# Side-chain swaps in a minibinder against a DUF2716 protein

The target is a DUF2716 domain-containing protein from Exiguobacterium.

Target sequence: MKPWSWIPMTQAEDKKIWHVIDQQFQFAPSTTVFPSYHAPSPFITYEVDYEKREEIEQMLKRILTDLTVEGKRVMALDWNHQGYWIDPRRPFLRNEEGDWMIPAVPDGDYSFFIASDFRWGYLGHPWEGSITLFGEDMISAFQGTEIFMNEIRRG

Starting binder sequence: SLEIFLFRMLLKFIRRQARSGVSDEEIKKQAKAFLKRMLKRLKREKGANKKAIRVIAMLLNEVEKNPTAEEIAEAVEKRKKEYR

Backbone model:
Amino acid sequence: MKPWSWIPMTQAEDKKIWHVIDQQFQFAPSTTVFPSYHAPSPFITYEVDYEKREEIEQMLKRILTDLTVEGKRVMALDWNHQGYWIDPRRPFLRNEEGDWMIPAVPDGDYSFFIASDFRWGYLGHPWEGSITLFGEDMISAFQGTEIFMNEIRRG
Amino acid sequence: SLEIFLFRMLLKFIRRQARSGVSDEEIKKQAKAFLKRMLKRLKREKGANKKAIRVIAMLLNEVEKNPTAEEIAEAVEKRKKEYR
């Protein structure tokens, strides 16, 4: 059995998940008008500090592990590209570029990490250069870290 | 290094948008806006990363002076190769 942490979503799963995202987040991708989605309250949007890329990545993996019951998976999504189920307790395999299949720091596409029941999430916006955290558990976990980023919105 | 990450990020940014059928004009607009936001953010930092700021300024120039996504990507690749 492969020690694969990134399990590709089927087309049916992808369609169902993005339907929820379109409806509940009112996802409207834009290069000039932000935000492109309305995260559920409570939420906080931070400017990405690209100097802290490694710290953000390590923090995200730890938080995903802490917030996900053993045996459950997290949705890792990139708009219009292959999405994945991930078990945060397994090693995250890296692609040929040395990156996660969906990067923690948005690097040209949306980077979404969302609980399978949509209770909390981490939404990376490539055009704004921002990360939106929603759900009390995700927000509290992030605020308990040493990572500081400038807040630009909350709700 | 952040400088190398900036090259990679811009290349990925441009190529993914071009592959999705986004126009050259829109790609240039997006890239410029993104680079300007990053420049502003880096300049706010005490002890600002002068190397990263210089790279962003150079990338802005390459985006501005090249008319197509393909030409921008080629110019950025050349700059990335020369950076080392």

Every structure and binding effect described here is computed rather than measured.

## 1. Q17→R

The swap Q17→R, in the binder's helix 1, is computed to be favorable. Glutamine only grazes the target's W127, whereas arginine rests against it. The longer side chain, with its flat, positively charged tip, probably makes a better partner for the aromatic ring. This mutant becomes the working design, the base for further swaps.

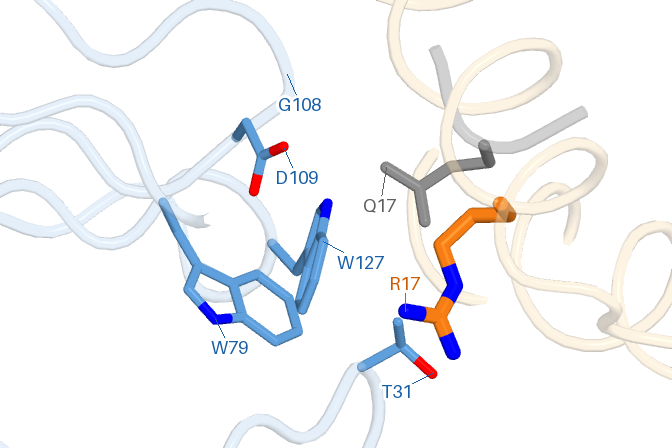
Q17→R near target T31, W79, G108, D109 and W127, with the old side chain in gray, the new one in orange and target residues in blue. Here and below, any dashes link polar atoms that lie close in one sampled model; the text goes by what most predictions agree on, which may be fewer bonds.

## 2. R8→K, F34→I and R44→K

Combining R8→K in helix 1 with F34→I and R44→K in helix 2 is computed to be favorable. K8 keeps the salt bridge to target D99 and adds one to E97. I34 lies against target W127 as phenylalanine did, while K44 gives up arginine's salt bridge to target E47. Binder F5 also gains contact with target V105, and binder M9 leaves target Y50. No single swap can take the credit, and all three join the working design.

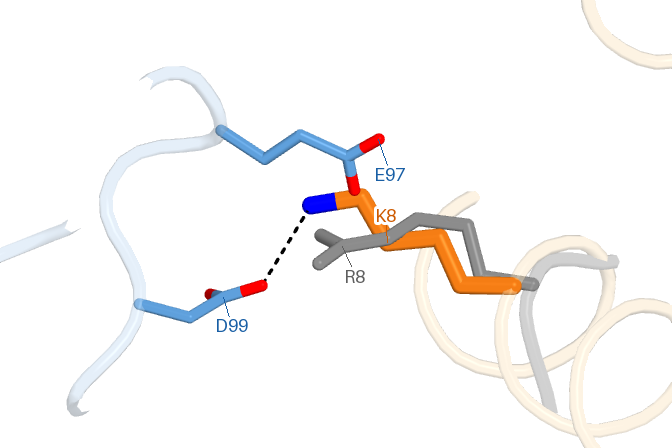
R8→K beside target E97 and D99.

## 3. K29→R

K29→R, in helix 2, is computed to be neutral. Lysine has no lasting contact with the target, and arginine merely brushes target T32. Binder R17 loses its contact with target W127, at no evident net cost. The working design keeps K29.

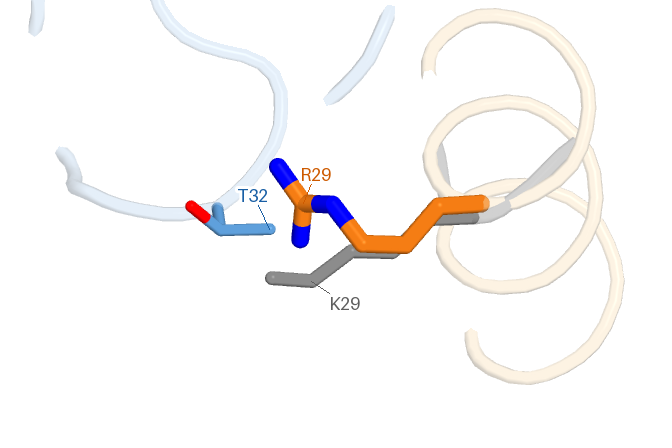
K29→R with target T32.

## 4. L2→D, F5→W and R41→A

A mutant with L2→D and F5→W in helix 1 and R41→A in helix 2 is computed to be strongly unfavorable, and is set aside. D2 trades contact with target Y50 for a salt bridge to R53, and W5 keeps most of phenylalanine's partners. A41 scarcely reaches target E47, losing arginine's salt bridge there and its hydrogen bonds to the target backbone at V48, E128 and G129. That loss is a plausible cause, but the effects of the swaps are mixed together.

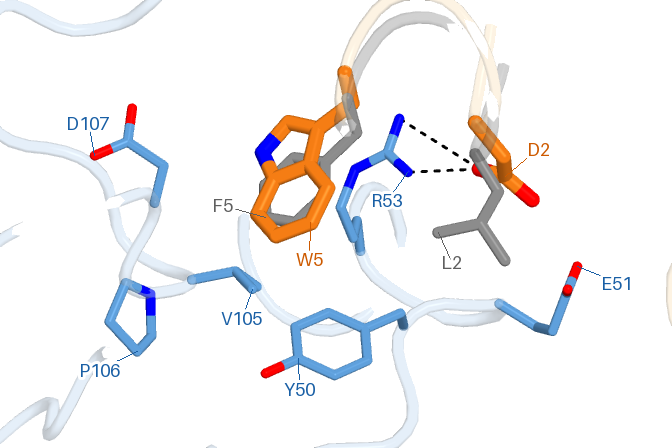
F5→W and L2→D among target Y50, E51, R53, V105, P106 and D107.

## 5. F5→W

On its own, F5→W is computed to be neutral. Tryptophan still meets target Y50, R53 and D107 but no longer V105. Binder S1 also loses its backbone hydrogen bond to target R53, and binder K8 its salt bridge to target E97. F5 stays, and the result suggests that the previous penalty involves L2→D, R41→A or both.

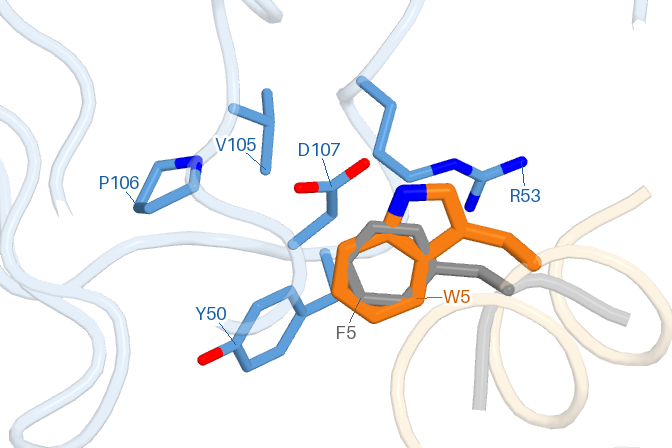
F5→W with target Y50, R53, V105, P106 and D107.

## 6. R41→K and N49→L

Pairing R41→K in helix 2 with N49→L in a loop is computed to be unfavorable. Lysine still touches target E47 and bonds to the G129 backbone, but the salt bridge and the bonds to V48 and E128 disappear. Equal charge does not reproduce arginine's hydrogen-bonding reach. L49 replaces a hydrogen bond to target E51 with simple packing. Either swap could be responsible, and neither is kept.

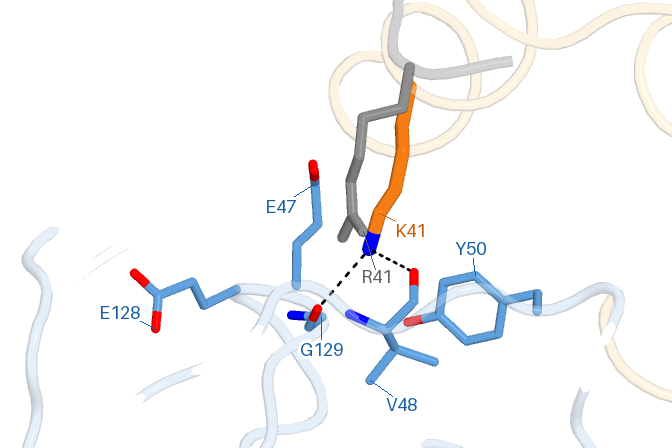
R41→K near target E47, V48, Y50, E128 and G129.

## 7. K8→Q and R17→G

Together, the helix 1 swaps K8→Q and R17→G are computed to be strongly unfavorable. The mutant cannot be placed reliably on the target, so only the old contacts offer clues. Glutamine lacks the charge that pairs with target E97 and D99, while glycine has no side chain to offer target W127 and tends to loosen helices. The working design is unchanged.

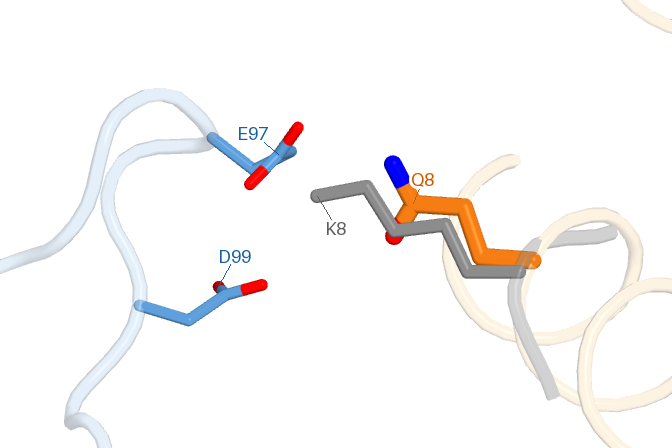
K8→Q with target E97 and D99.

## 8. F13→V and R41→I

F13→V in helix 1, made with R41→I in helix 2, is computed to be favorable, and both enter the working design. The smaller V13 leaves target T31 and W127 and sits against G108. I41 gives up arginine's polar bonds and lies against target E47 and Y50.

Other binder residues adjust: R17 and R37 gain hydrogen bonds to the target backbone at G108 and E128, respectively, and Q30 reaches target W127. Some contacts lapse, including binder K8's salt bridge to target E97 and binder R16's hydrogen bond to target H81. The pair may let the helices settle into a better fit, though neither swap is tested alone.

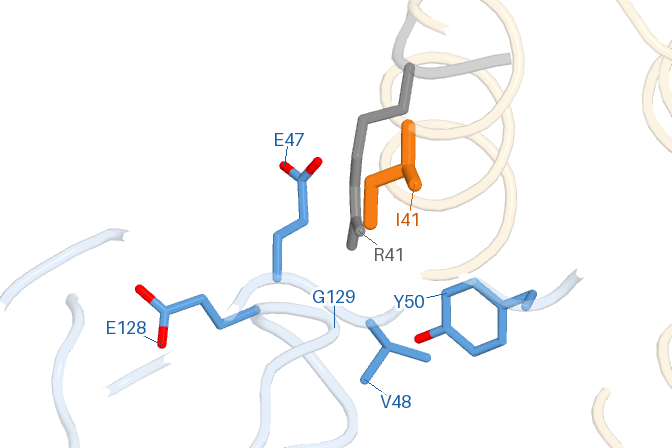
R41→I among target E47, V48, Y50, E128 and G129.

## 9. F5→W

In the updated working design, F5→W is again computed to be neutral. Tryptophan keeps target Y50, R53 and D107 and loses V105, as before. The larger ring appears to add nothing, so phenylalanine remains.

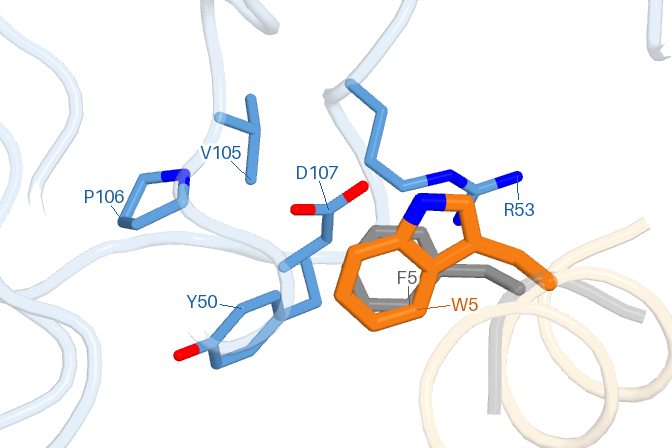
F5→W beside target Y50, R53, V105, P106 and D107.

## 10. V55→A

The helix 3 swap V55→A is computed to make little difference and is not kept. Neither side chain engages the target steadily, and the binder seems to tolerate the smaller one.

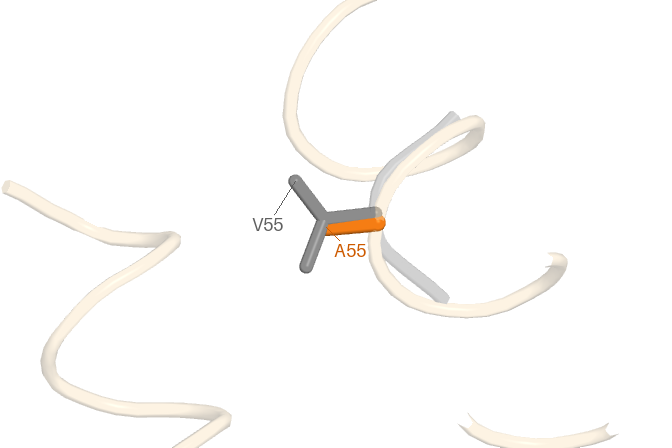
V55→A, with no target residue near enough to draw.

## 11. L59→I

L59→I, also in helix 3, is computed to be unfavorable. Interface contacts do not explain this, since neither residue has a stable one. Isoleucine branches closer to the backbone and may suit the helix or its internal packing less well. L59 stays.

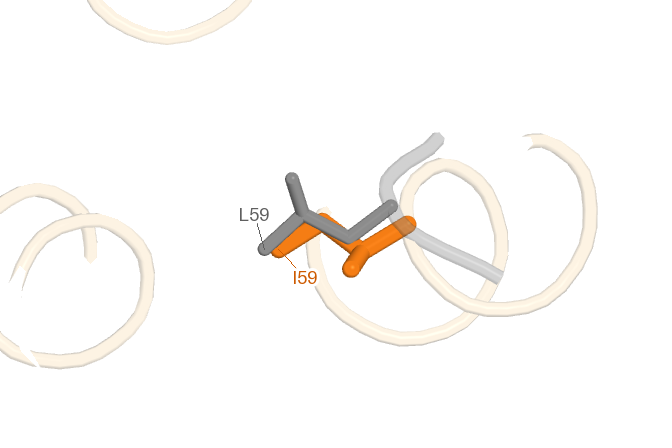
L59→I, with no target residue within drawing range.

## 12. E45→K

Reversing a loop charge with E45→K is computed to be neutral. Glutamate sits near the like charges of target D49 and E51, whereas lysine forms a salt bridge to D49 and touches E51. This looks helpful, but water may screen these charges enough to blunt the benefit. The swap is not adopted.

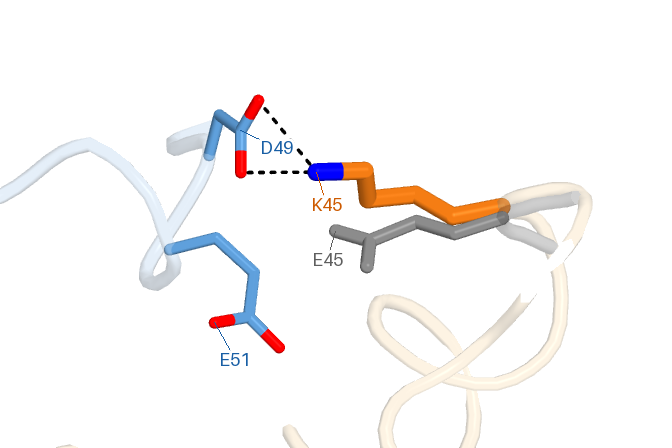
E45→K near target D49 and E51.

## 13. K12→R, R37→D and E45→S

The combination of K12→R in helix 1, R37→D in helix 2 and E45→S in the loop is computed to be strongly unfavorable. R12 keeps the salt bridge to target D107 and adds others to D78 and D109. D37 bonds to the target backbone at G129 instead of E128, and S45 has no lasting partner.

Placing an acid against target E128 may be costly, as may binder S1's lost bond to target R53 and binder R17's lost contact with target W127. The cause is not isolated, but extra salt bridges do not guarantee a gain. All three swaps are dropped.

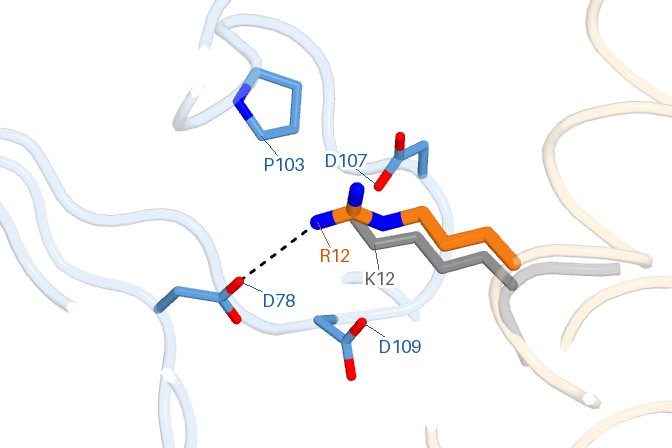
K12→R with target D78, P103, D107 and D109.

## 14. L2→H

At the start of helix 1, L2→H is computed to be unfavorable. Leucine now rests on target R53, while histidine lies against Y50 and E51 instead. A nonpolar side chain may fit better along the hydrocarbon stem of that arginine, and the working design keeps L2.

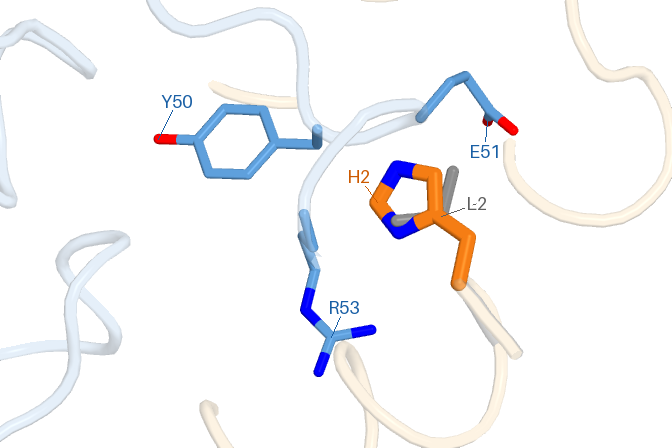
L2→H beside target Y50, E51 and R53.

## 15. K12→F

K12→F is computed to be strongly unfavorable and is rejected. Lysine lies against target D107 and forms a salt bridge with it, whereas the mutant yields no trustworthy bound arrangement. A bulky, uncharged ring is probably a poor match for this acidic patch.

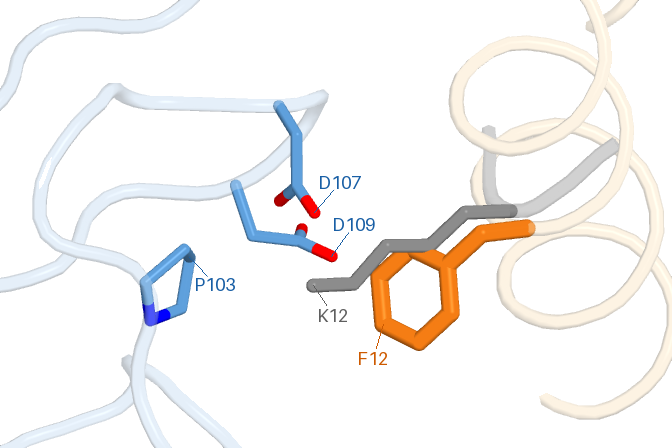
K12→F laid onto the working design's pose, with target P103, D107 and D109.

## 16. K12→H

At the same position, K12→H is also computed to be strongly unfavorable. Histidine touches target D107 and hydrogen-bonds to D109, but the salt bridge is gone. Binder R17 and Q30 also part from target W127 and T31, respectively. Histidine is shorter than lysine and mostly uncharged, so both single swaps here point to a need for a long, positive side chain. K12 stays.

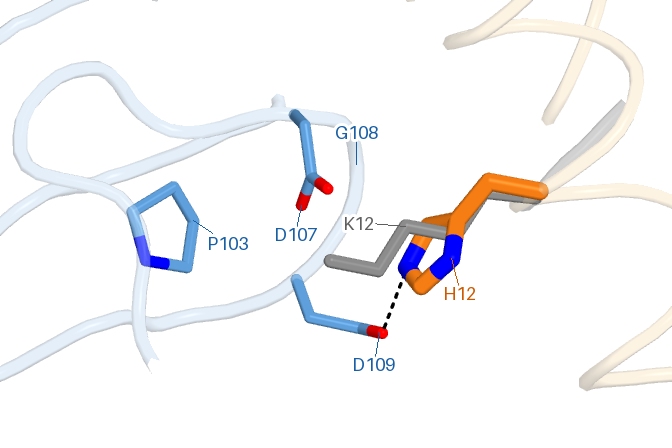
K12→H among target P103, D107, G108 and D109.

## 17. F5→W and E45→K

Joining F5→W with E45→K is computed to be neutral, as each is alone. W5 again loses target V105, and K45 again pairs with target D49. Binder V13 and R17 lose their packing against target G108 and W127, respectively. There is no sign that the swaps cooperate, and neither is carried forward.

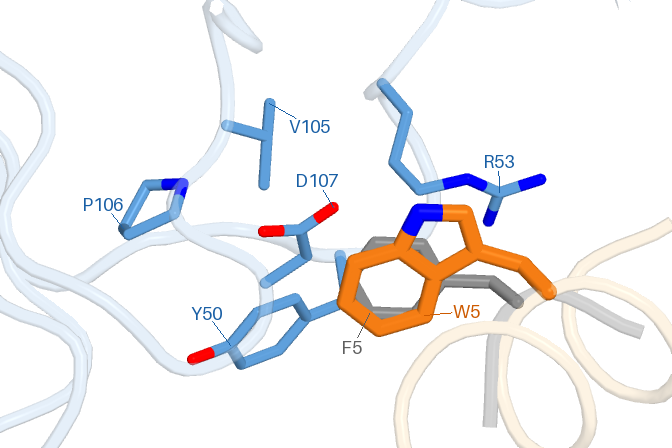
F5→W near target Y50, R53, V105, P106 and D107.

## 18. M9→K

M9→K, in helix 1, is computed to be unfavorable. Lysine keeps methionine's contact with target D107 and adds a hydrogen bond to the P106 backbone, while binder V13 gains target W127. These gains do not explain the result. Perhaps stripping water from the lysine's charge costs more than the new bond repays. M9 is retained.

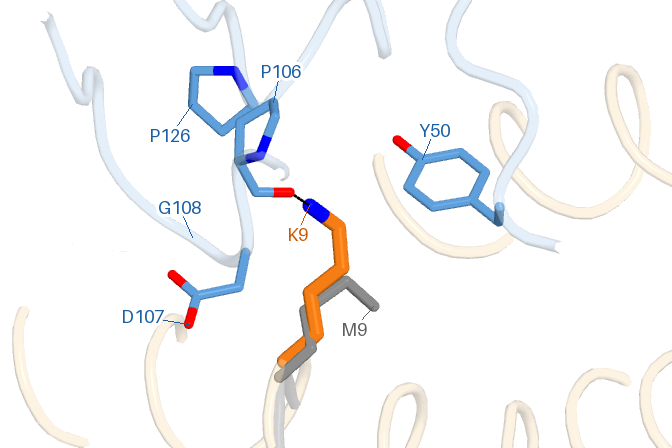
M9→K with target Y50, P106, D107, G108 and P126.

## 19. K44→A

K44→A, in helix 2, is computed to be neutral. In the current working design, lysine does form a salt bridge to target E47, and alanine removes it without making another contact. That bridge apparently contributes little. The swap is not taken up.

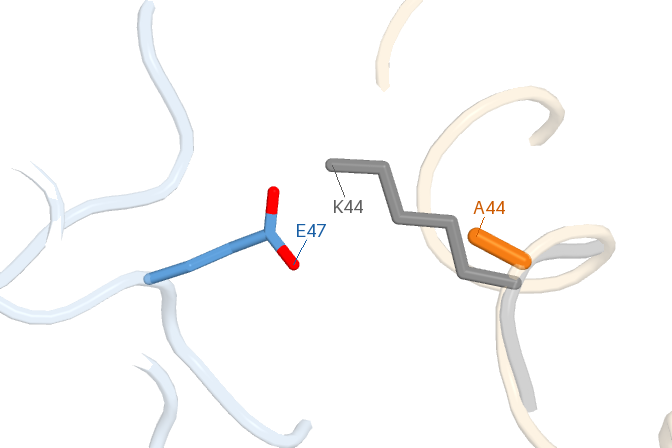
K44→A beside target E47.

## The resulting design

The best design is mutant 8, which carries R8→K, F13→V, Q17→R, F34→I, R41→I and R44→K. Together these are computed to be strongly favorable relative to the start, and the interface is predicted with confidence.

Final binder sequence: SLEIFLFKMLLKVIRRRARSGVSDEEIKKQAKAILKRMLKILKKEKGANKKAIRVIAMLLNEVEKNPTAEEIAEAVEKRKKEYR

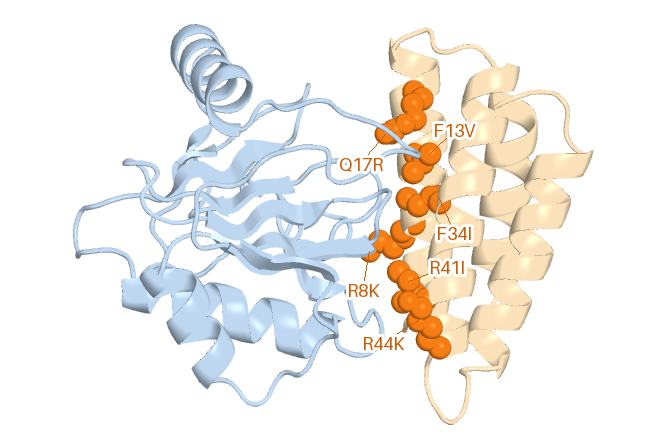
The whole final complex, with the target in pale blue, the binder in pale orange and side chains that differ from the start as orange spheres.

## What this target wants from a binder

The predictions favor long, positive side chains on helix 1, facing the target's acidic residues. The clearest cases are binder K12, paired with target D107, and binder R17, which meets target W127, G108 and D109. Binder K8 pairs with target D99, and binder R16 with target D78 and D109, though neither is tested alone.

They also favor nonpolar packing around those charges: leucine at binder position 2, an aromatic ring at 5 against target Y50 and R53, and methionine at 9. On helix 2, binder I34 covers target P126 and W127, binder M38 and I41 meet target Y50, and binder R37 bonds to the backbone of target E128. Binder V13 and I41 are supported only as a pair.

The predictions argue against removing the charge at binder position 12, adding one at 9, or placing histidine at 2 or isoleucine at 59. Combinations that strip the charge from positions 8 and 17, or bring an acid to 2 or 37, also fare poorly. Salt bridges from positions 44 and 45 make little computed difference, so the placement of a positive charge appears to matter more than the total.